Interviewer: The target is the SCP domain-containing protein from Adineta ricciae: MFKQVFCVLFGMLMLSALSYGKSSKLRPSTNEDDDANLIDLKGKNEEFEKQLLRAHNDLRARHCVSPLRLDKDLSRRAQQQAQRLADSNGMSQSRPSDLGQNMFMKSVFGGRTNEKIHGDEVANEWYRGGKSYNYNRGGFSMETGSFTQLVWKNSQRIGVGIAYTADGQTEYVIAYYSPPGNFGNQYRENVLPAKC

The starting nanobody, numbered sequentially like the target, is: QVQLVESGGGVVQAGGSLRLSCAASGSTLSSFTVAWYRQAPGNVRRLVAAIRQYTGKTNYEDSVRGRFTISRDNAENTVSLQMNSLKPEDTAIYYCNVFGGGGSRDDDWNSWGQGTQVTVSS

Predicted complex (target, then binder):
Amino acid sequence: MFKQVFCVLFGMLMLSALSYGKSSKLRPSTNEDDDANLIDLKGKNEEFEKQLLRAHNDLRARHCVSPLRLDKDLSRRAQQQAQRLADSNGMSQSRPSDLGQNMFMKSVFGGRTNEKIHGDEVANEWYRGGKSYNYNRGGFSMETGSFTQLVWKNSQRIGVGIAYTADGQTEYVIAYYSPPGNFGNQYRENVLPAKC
Amino acid sequence: QVQLVESGGGVVQAGGSLRLSCAASGSTLSSFTVAWYRQAPGNVRRLVAAIRQYTGKTNYEDSVRGRFTISRDNAENTVSLQMNSLKPEDTAIYYCNVFGGGGSRDDDWNSWGQGTQVTVSS
């Protein structure tokens, strides 16, 4: 039942994730339906979003920069891109000109672990590229670009998308950042040492 | 810009071997997850094998496991796909691509190359 504007709920988190692509607007009634069930939540994707946001903000705090805030419009855009990656098996790797982006892919072909990726693992992989970052010189490299975007001081908002190939064997994650990081000569002022 | 170039394809008899190479200009591959894909005529491009950034852990599609080996050569800045015990169904154009790295506004890299043709005759 959908009258909602307000889209909500629990126990059906996996179904909420599935029906999200079909329309999760099932009911507007608000009686025993817990309105908290429809907060900005799309089931499993919401939990992953929270994990990834928290991991970003823990790492950003080490670098003396303000926490990011989750942005629903950015998450909708990130989810669309993650789905395009999953549907194209990684072929549609574009970046909007107005946003920063981090991407992650994990394949589990015949692997022993079929567990869903945790947001901490994704953030830490993006952060690990910073081991080779030279703070005195600054600048972009493909090895460090995920790290510099993650800790970019002037980025304020993040959106998160996660999608799976139809066979469930490959996960794709997109994070979008606004304002975008990794501007030409702004690295030294936006990528601070880990001194907090 | 980063450009990926695949090489090493060719025509080989069933049971034979080929070694493909993926090279990048303008970047160091050792810090990226690198994946090989293949596309047979009339089919979608499919993921074949990947090697994870930093850990070097590898994964393979079931039909190639035990026959194909993805490896990284840091000295040559390449990622290779050794293909043994080739079968006619391995016939395809093979492509490599990378994952990881944050995009600079000025550094746009993500484009597919022409690939390298592998043809396995019976």

Designer: Every structure and binding effect here is predicted, not measured.

Interviewer: What does T28->K + Y54->Q do, in CDR1 and CDR2?

Designer: It ties with the starting design, which remains the current lead. K28 hydrogen-bonds to target E143 through its backbone but loses threonine's packing. Q54 still rests against target R128, without tyrosine's bond to the G129 backbone. Those losses appear tolerable.

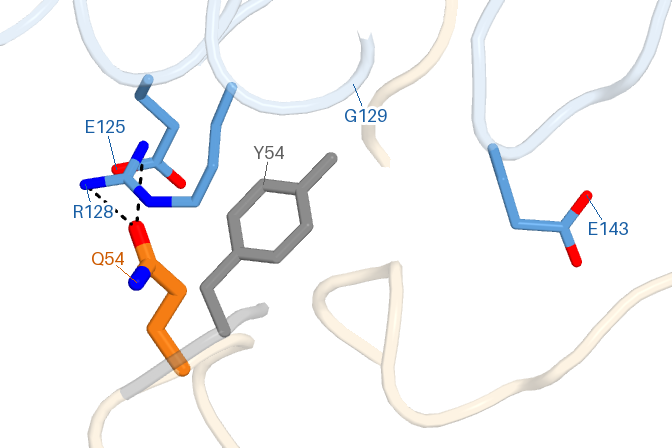
Y54->Q near target R128 and G129, with the old side chain gray, the new one orange and target residues blue. Throughout, dashed lines are the polar contacts of just the one model drawn; a bond that most other predictions lack is treated as absent in the text.

Interviewer: And T28->D + Y54->K + G101->R, which reaches into CDR3?

Designer: That underperforms in silico, and no reliable binding mode emerges. Aspartate could repel target E143, lysine could repel target R128, and arginine adds bulk where glycine's backbone bonded to target S146. Any of them might be responsible.

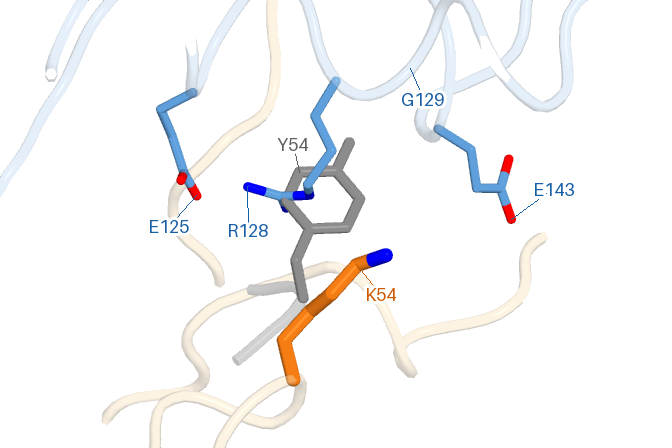
Y54->K with target E125, R128, G129 and E143.

Interviewer: What about F32->R + G102->R, in CDR1 and CDR3?

Designer: The pair is inferior by the score, with the binder's placement uncertain. F32 lay against target M142, and the G102 backbone bonded to target S146. Long, charged side chains may suit neither a greasy contact nor a close backbone approach.

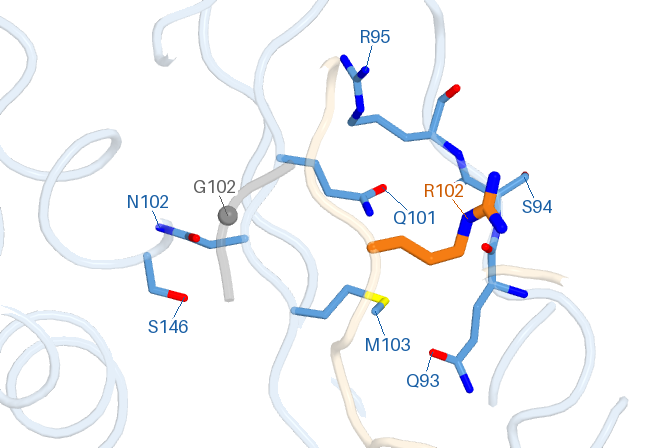
G102->R laid onto the earlier design's pose, near target Q101, N102 and S146.

Interviewer: How does G101->A + G103->T fare in CDR3?

Designer: It outperforms the start in silico and becomes the current lead. A101 trades glycine's bond to target S146 for nonpolar contact with M142, while binder G100 takes over that bond. Position 103, previously only grazing the target, now has a backbone hydrogen bond to N182. Small side chains may steady this glycine-rich loop, though their contributions can't be separated.

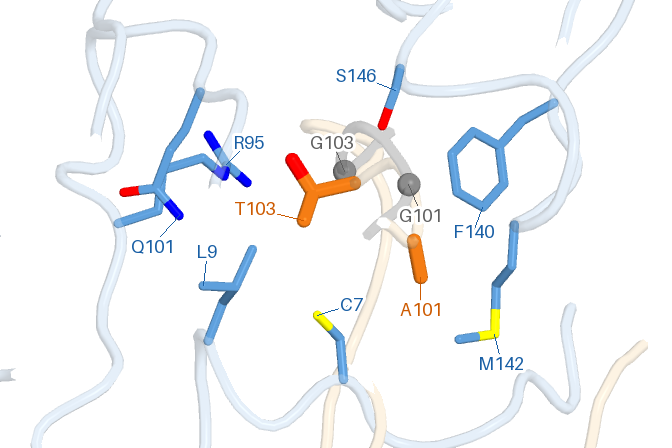
G103->T + G101->A with target R95, F140, M142 and S146.

Interviewer: What happens with F99->M, also in CDR3?

Designer: It underperforms the current lead badly in silico. F99 sat among target Q93, M103, M105 and Y172, and with methionine the complex has no dependable arrangement. Since methionine is also hydrophobic, I infer that this patch needs the ring's flat, rigid shape.

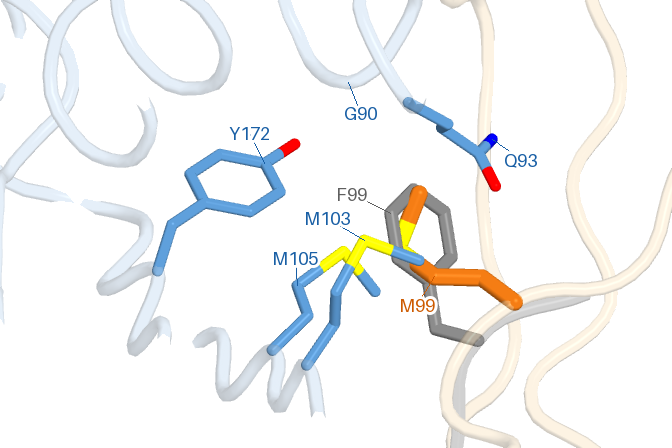
F99->M among target Q93, M103, M105 and Y172.

Interviewer: And R105->P, further along that loop?

Designer: By the score it is superior, so it joins the current lead. Arginine hydrogen-bonded to the backbones of target S97 and N182 and touched P180 and F183. Proline simply nestles against N182 and F183. Its ring restricts the backbone, which may hold the loop in a useful shape and outweigh the lost bonds.

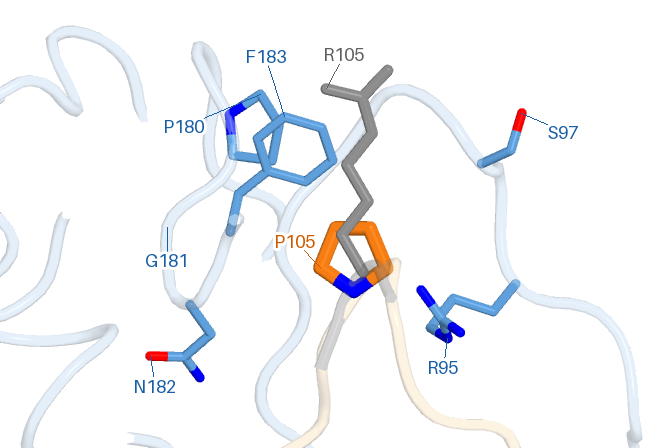
R105->P near target S97, N182 and F183.

Interviewer: What comes of F99->L + D106->H, both in CDR3?

Designer: The result is far inferior by the score, and its docking is unresolved. Leucine removes the ring from target M103, M105 and Y172. Histidine replaces an aspartate that touched target F183 and bonded to the G184 backbone. Losing the ring could be enough, judging from F99->M, but histidine may contribute.

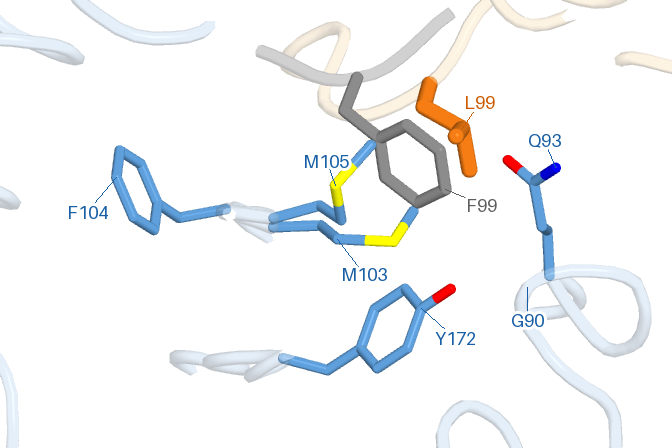
F99->L with target M103, M105 and Y172.

Interviewer: How about R52->N + Q53->R in CDR2?

Designer: Together they underperform in silico. R52 formed salt bridges with target E121 and E125, despite the nearby positive K106, whereas asparagine makes no lasting contact. R53 bridges to E125, which glutamine only leaned on, but approaches the like-charged target R128. Moving the charge along one position apparently doesn't replace R52.

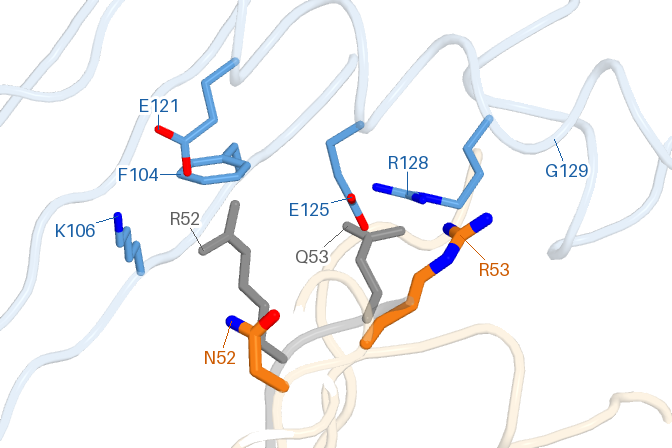
R52->N + Q53->R with target K106, E121, E125 and R128.

Interviewer: What about Y54->W + V98->A, in CDR2 and CDR3?

Designer: This variant is inferior to the current lead by the score. Tryptophan keeps tyrosine's contacts with target E125 and R128 but not its bond to the G129 backbone. Alanine loses valine's faint contact with target M142. The larger ring may fit poorly, or the smaller residue may support CDR3 less well.

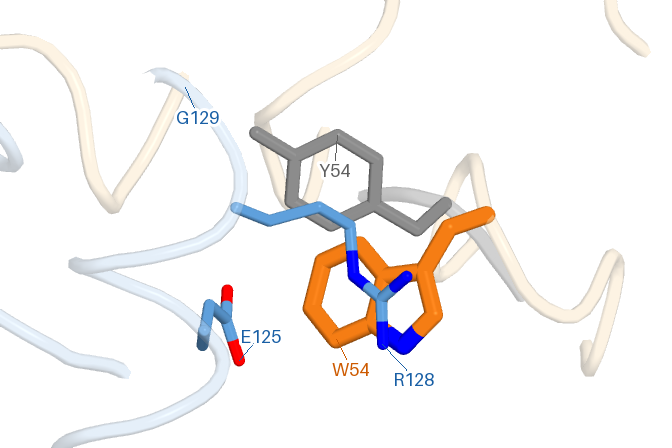
Y54->W beside target E125, R128 and G129.

Interviewer: And within CDR3, F99->Q + S104->N + D106->N?

Designer: In silico, it underperforms by a wide margin. Polar Q99 keeps target M105 but loses M103 and Y172. N104 retains a bond to target N182 while giving up R95 and F140, and N106 lets go of F183 and G184. The missing ring is again a likely cause, though it isn't isolated.

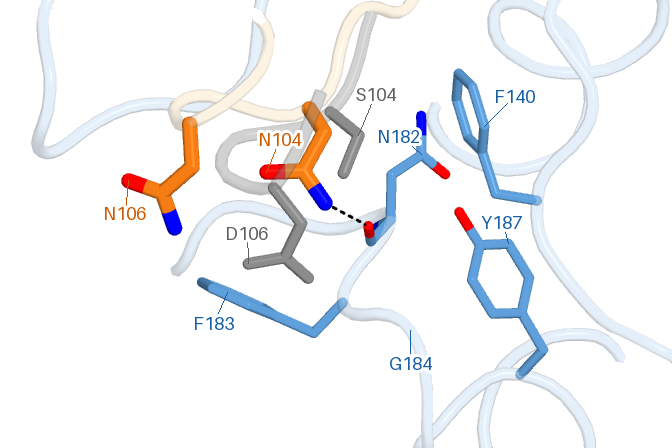
S104->N + D106->N with target F140, N182, F183 and G184.

Interviewer: What does Y54->R + G102->E do, in CDR2 and CDR3?

Designer: It is much inferior by the score, with no trustworthy placement. Arginine puts positive charge where tyrosine lay against target R128. Glutamate adds bulk and charge where glycine made a backbone-to-backbone bond with target M142. Repulsion and crowding are both plausible.

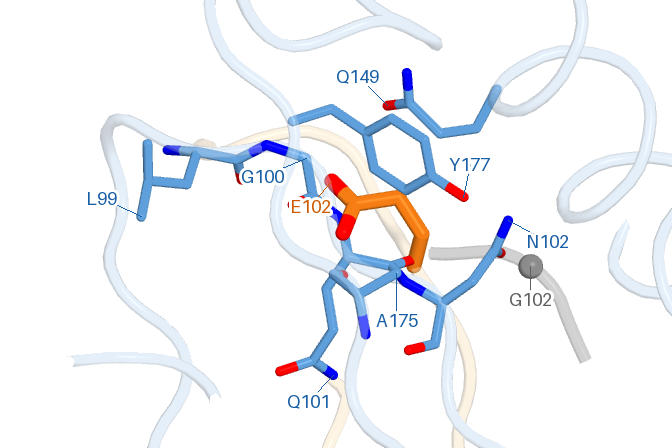
G102->E laid onto the earlier design's pose, near target Q101, N102 and Q149.

Interviewer: How does N97->L + G100->P turn out, early in CDR3?

Designer: It outperforms the current lead in silico and replaces it. Leucine settles against target G90, which asparagine only brushed. Proline exchanges glycine's bond to target S146 for contact with M103. In the binder's framework, Y37 gains a hydrogen bond to target Y172 and R46 a salt bridge to D167, while CDR1 loses its bonds to E143. A stiffer, more hydrophobic loop may seat the binder differently.

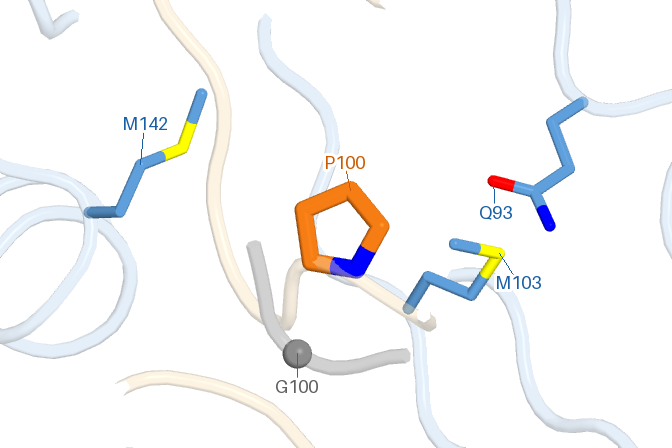
G100->P, with the old binder laid onto the new pose, near target Q93, M103 and M142.

Interviewer: What about S31->A + Q53->R + Y54->F, across CDR1 and CDR2?

Designer: This set is superior by the score, and all three carry forward. A31 keeps serine's contacts with target M142 and E143. Where glutamine hardly reached the target, R53 hydrogen-bonds to S146 and the backbones of E125 and E143. F54 lacks tyrosine's hydroxyl and its bonds, yet lies against target R128, G129 and E143. Unlike the earlier Q53->R step, this one retains R52, which may explain the difference, although the surrounding residues differ too.

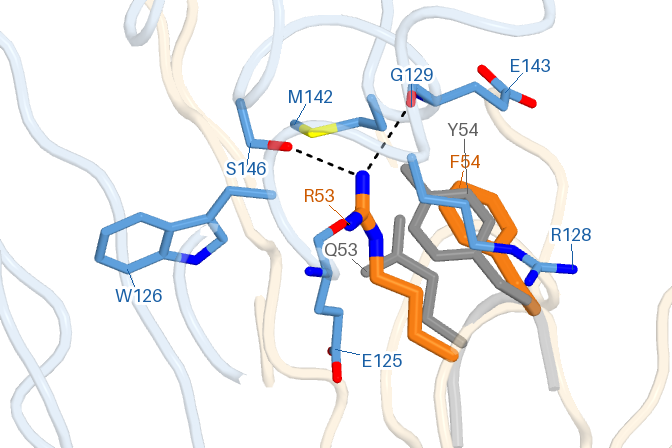
Y54->F + Q53->R with target E125, R128, G129, E143 and S146.

Interviewer: And S104->N + D107->S in CDR3?

Designer: The score is about level, so the current lead stays. N104 keeps serine's contact with target F140 and bonds to R95 instead of N182. Position 107 only skims the target with either residue. Binder P100 regains contact with target M103, but D106 loses its bond to G184, so the changes may cancel.

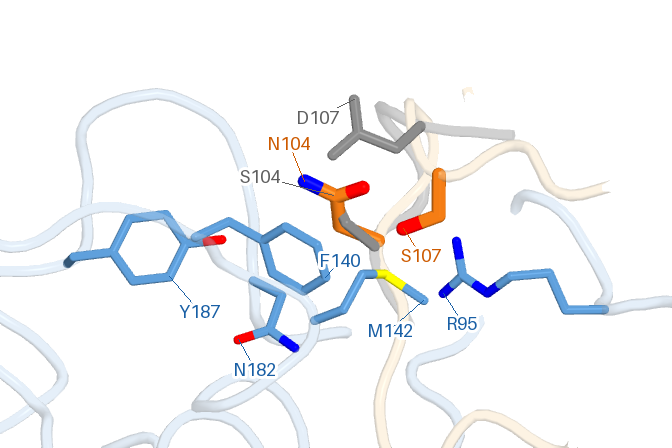
S104->N + D107->S near target R95, F140, M142 and N182.

Interviewer: What happens with F32->R + N59->W + F99->Y, one in each CDR?

Designer: The combination underperforms heavily in silico. R32 still touches target M142. W59 spreads over target S107, V108 and F109 and bonds to Q169, but sacrifices asparagine's bonds to S107. Y99 gains target M103 and loses Y172, while binder L47 leaves M105 and F109. The added bulk may unsettle this hydrophobic surface, but no single mutation can be blamed.

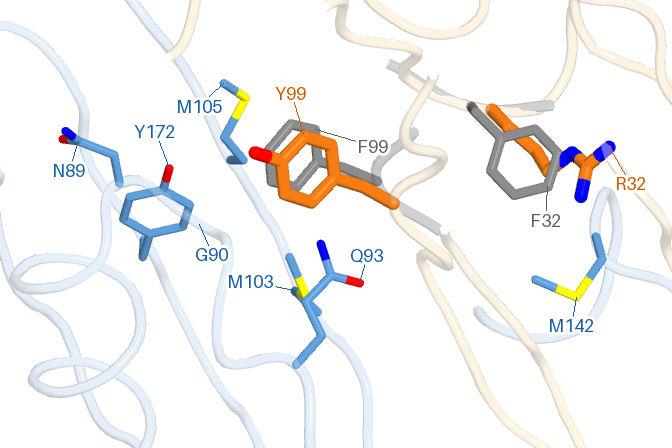
F99->Y + F32->R with target M103, M105, M142 and Y172.

Interviewer: How about T33->E + P105->S, in CDR1 and CDR3?

Designer: By the score, that is inferior. Threonine made little contact, and glutamate brings negative charge close to target E125. Serine largely gives up proline's fit against target N182 and F183. Binder R53 also loses its bonds to E125 and S146. Charge repulsion and a looser loop could each contribute.

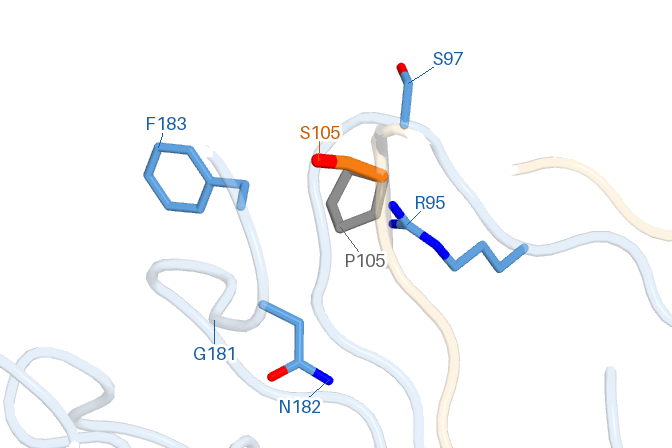
P105->S near target R95, N182 and F183.

Interviewer: And S104->N alone?

Designer: It performs on a par with the current lead in silico and isn't kept. Asparagine again stays against target F140 and swaps the N182 bond for a backbone bond to R95. Either small polar residue seems acceptable, and the earlier tie suggests D107->S matters little.

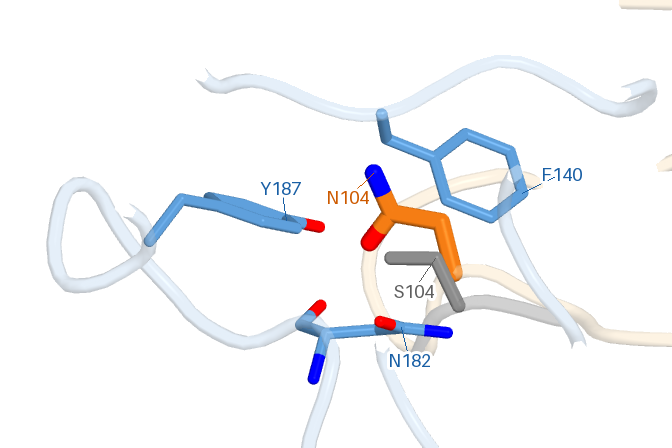
S104->N beside target F140, N182 and Y187.

Interviewer: Which design is best overall?

Designer: The one with S31->A + Q53->R + Y54->F + N97->L + G100->P + G101->A + G103->T + R105->P. It far outperforms the start in silico, with a confidently predicted interface.

Its sequence is: QVQLVESGGGVVQAGGSLRLSCAASGSTLSAFTVAWYRQAPGNVRRLVAAIRRFTGKTNYEDSVRGRFTISRDNAENTVSLQMNSLKPEDTAIYYCLVFPAGTSPDDDWNSWGQGTQVTVSS

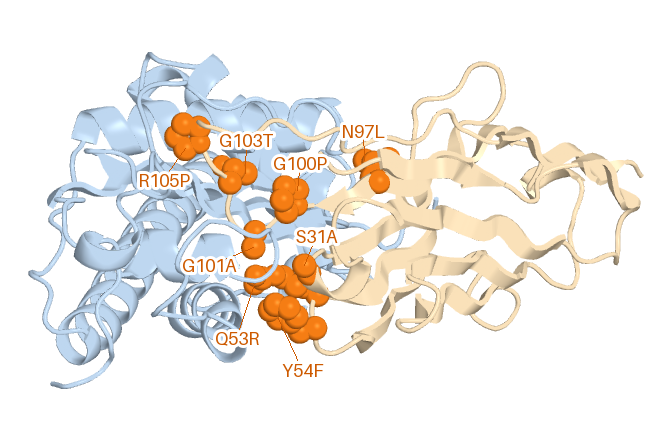
The whole final complex, with the target pale blue, the binder pale orange and side chains that differ from the start as orange spheres.

Interviewer: What does this target want from a binder?

Designer: The predictions favor phenylalanine at binder position 99, against target G90, Q93, M105 and Y172. Every variant replacing it does much worse, though only methionine is tested alone. Binder L97, L47 and W112 extend that nonpolar contact across target M91 and F109.

In CDR2, they favor R52 for its salt bridge to target E125, R53 for hydrogen bonds, and an uncharged residue such as F54 beside R128. In CDR3, they favor compact, shape-restricting residues: P100, A101 and T103, and most directly P105, against target N182 and F183. Position 104 accepts serine or asparagine.

They argue against positive charge at binder 54, negative charge at 33, arginine at 32, and large charged residues at 101 or 102. Those cautions all come from combined mutations, so each is less certain than the preferences for F99 and P105.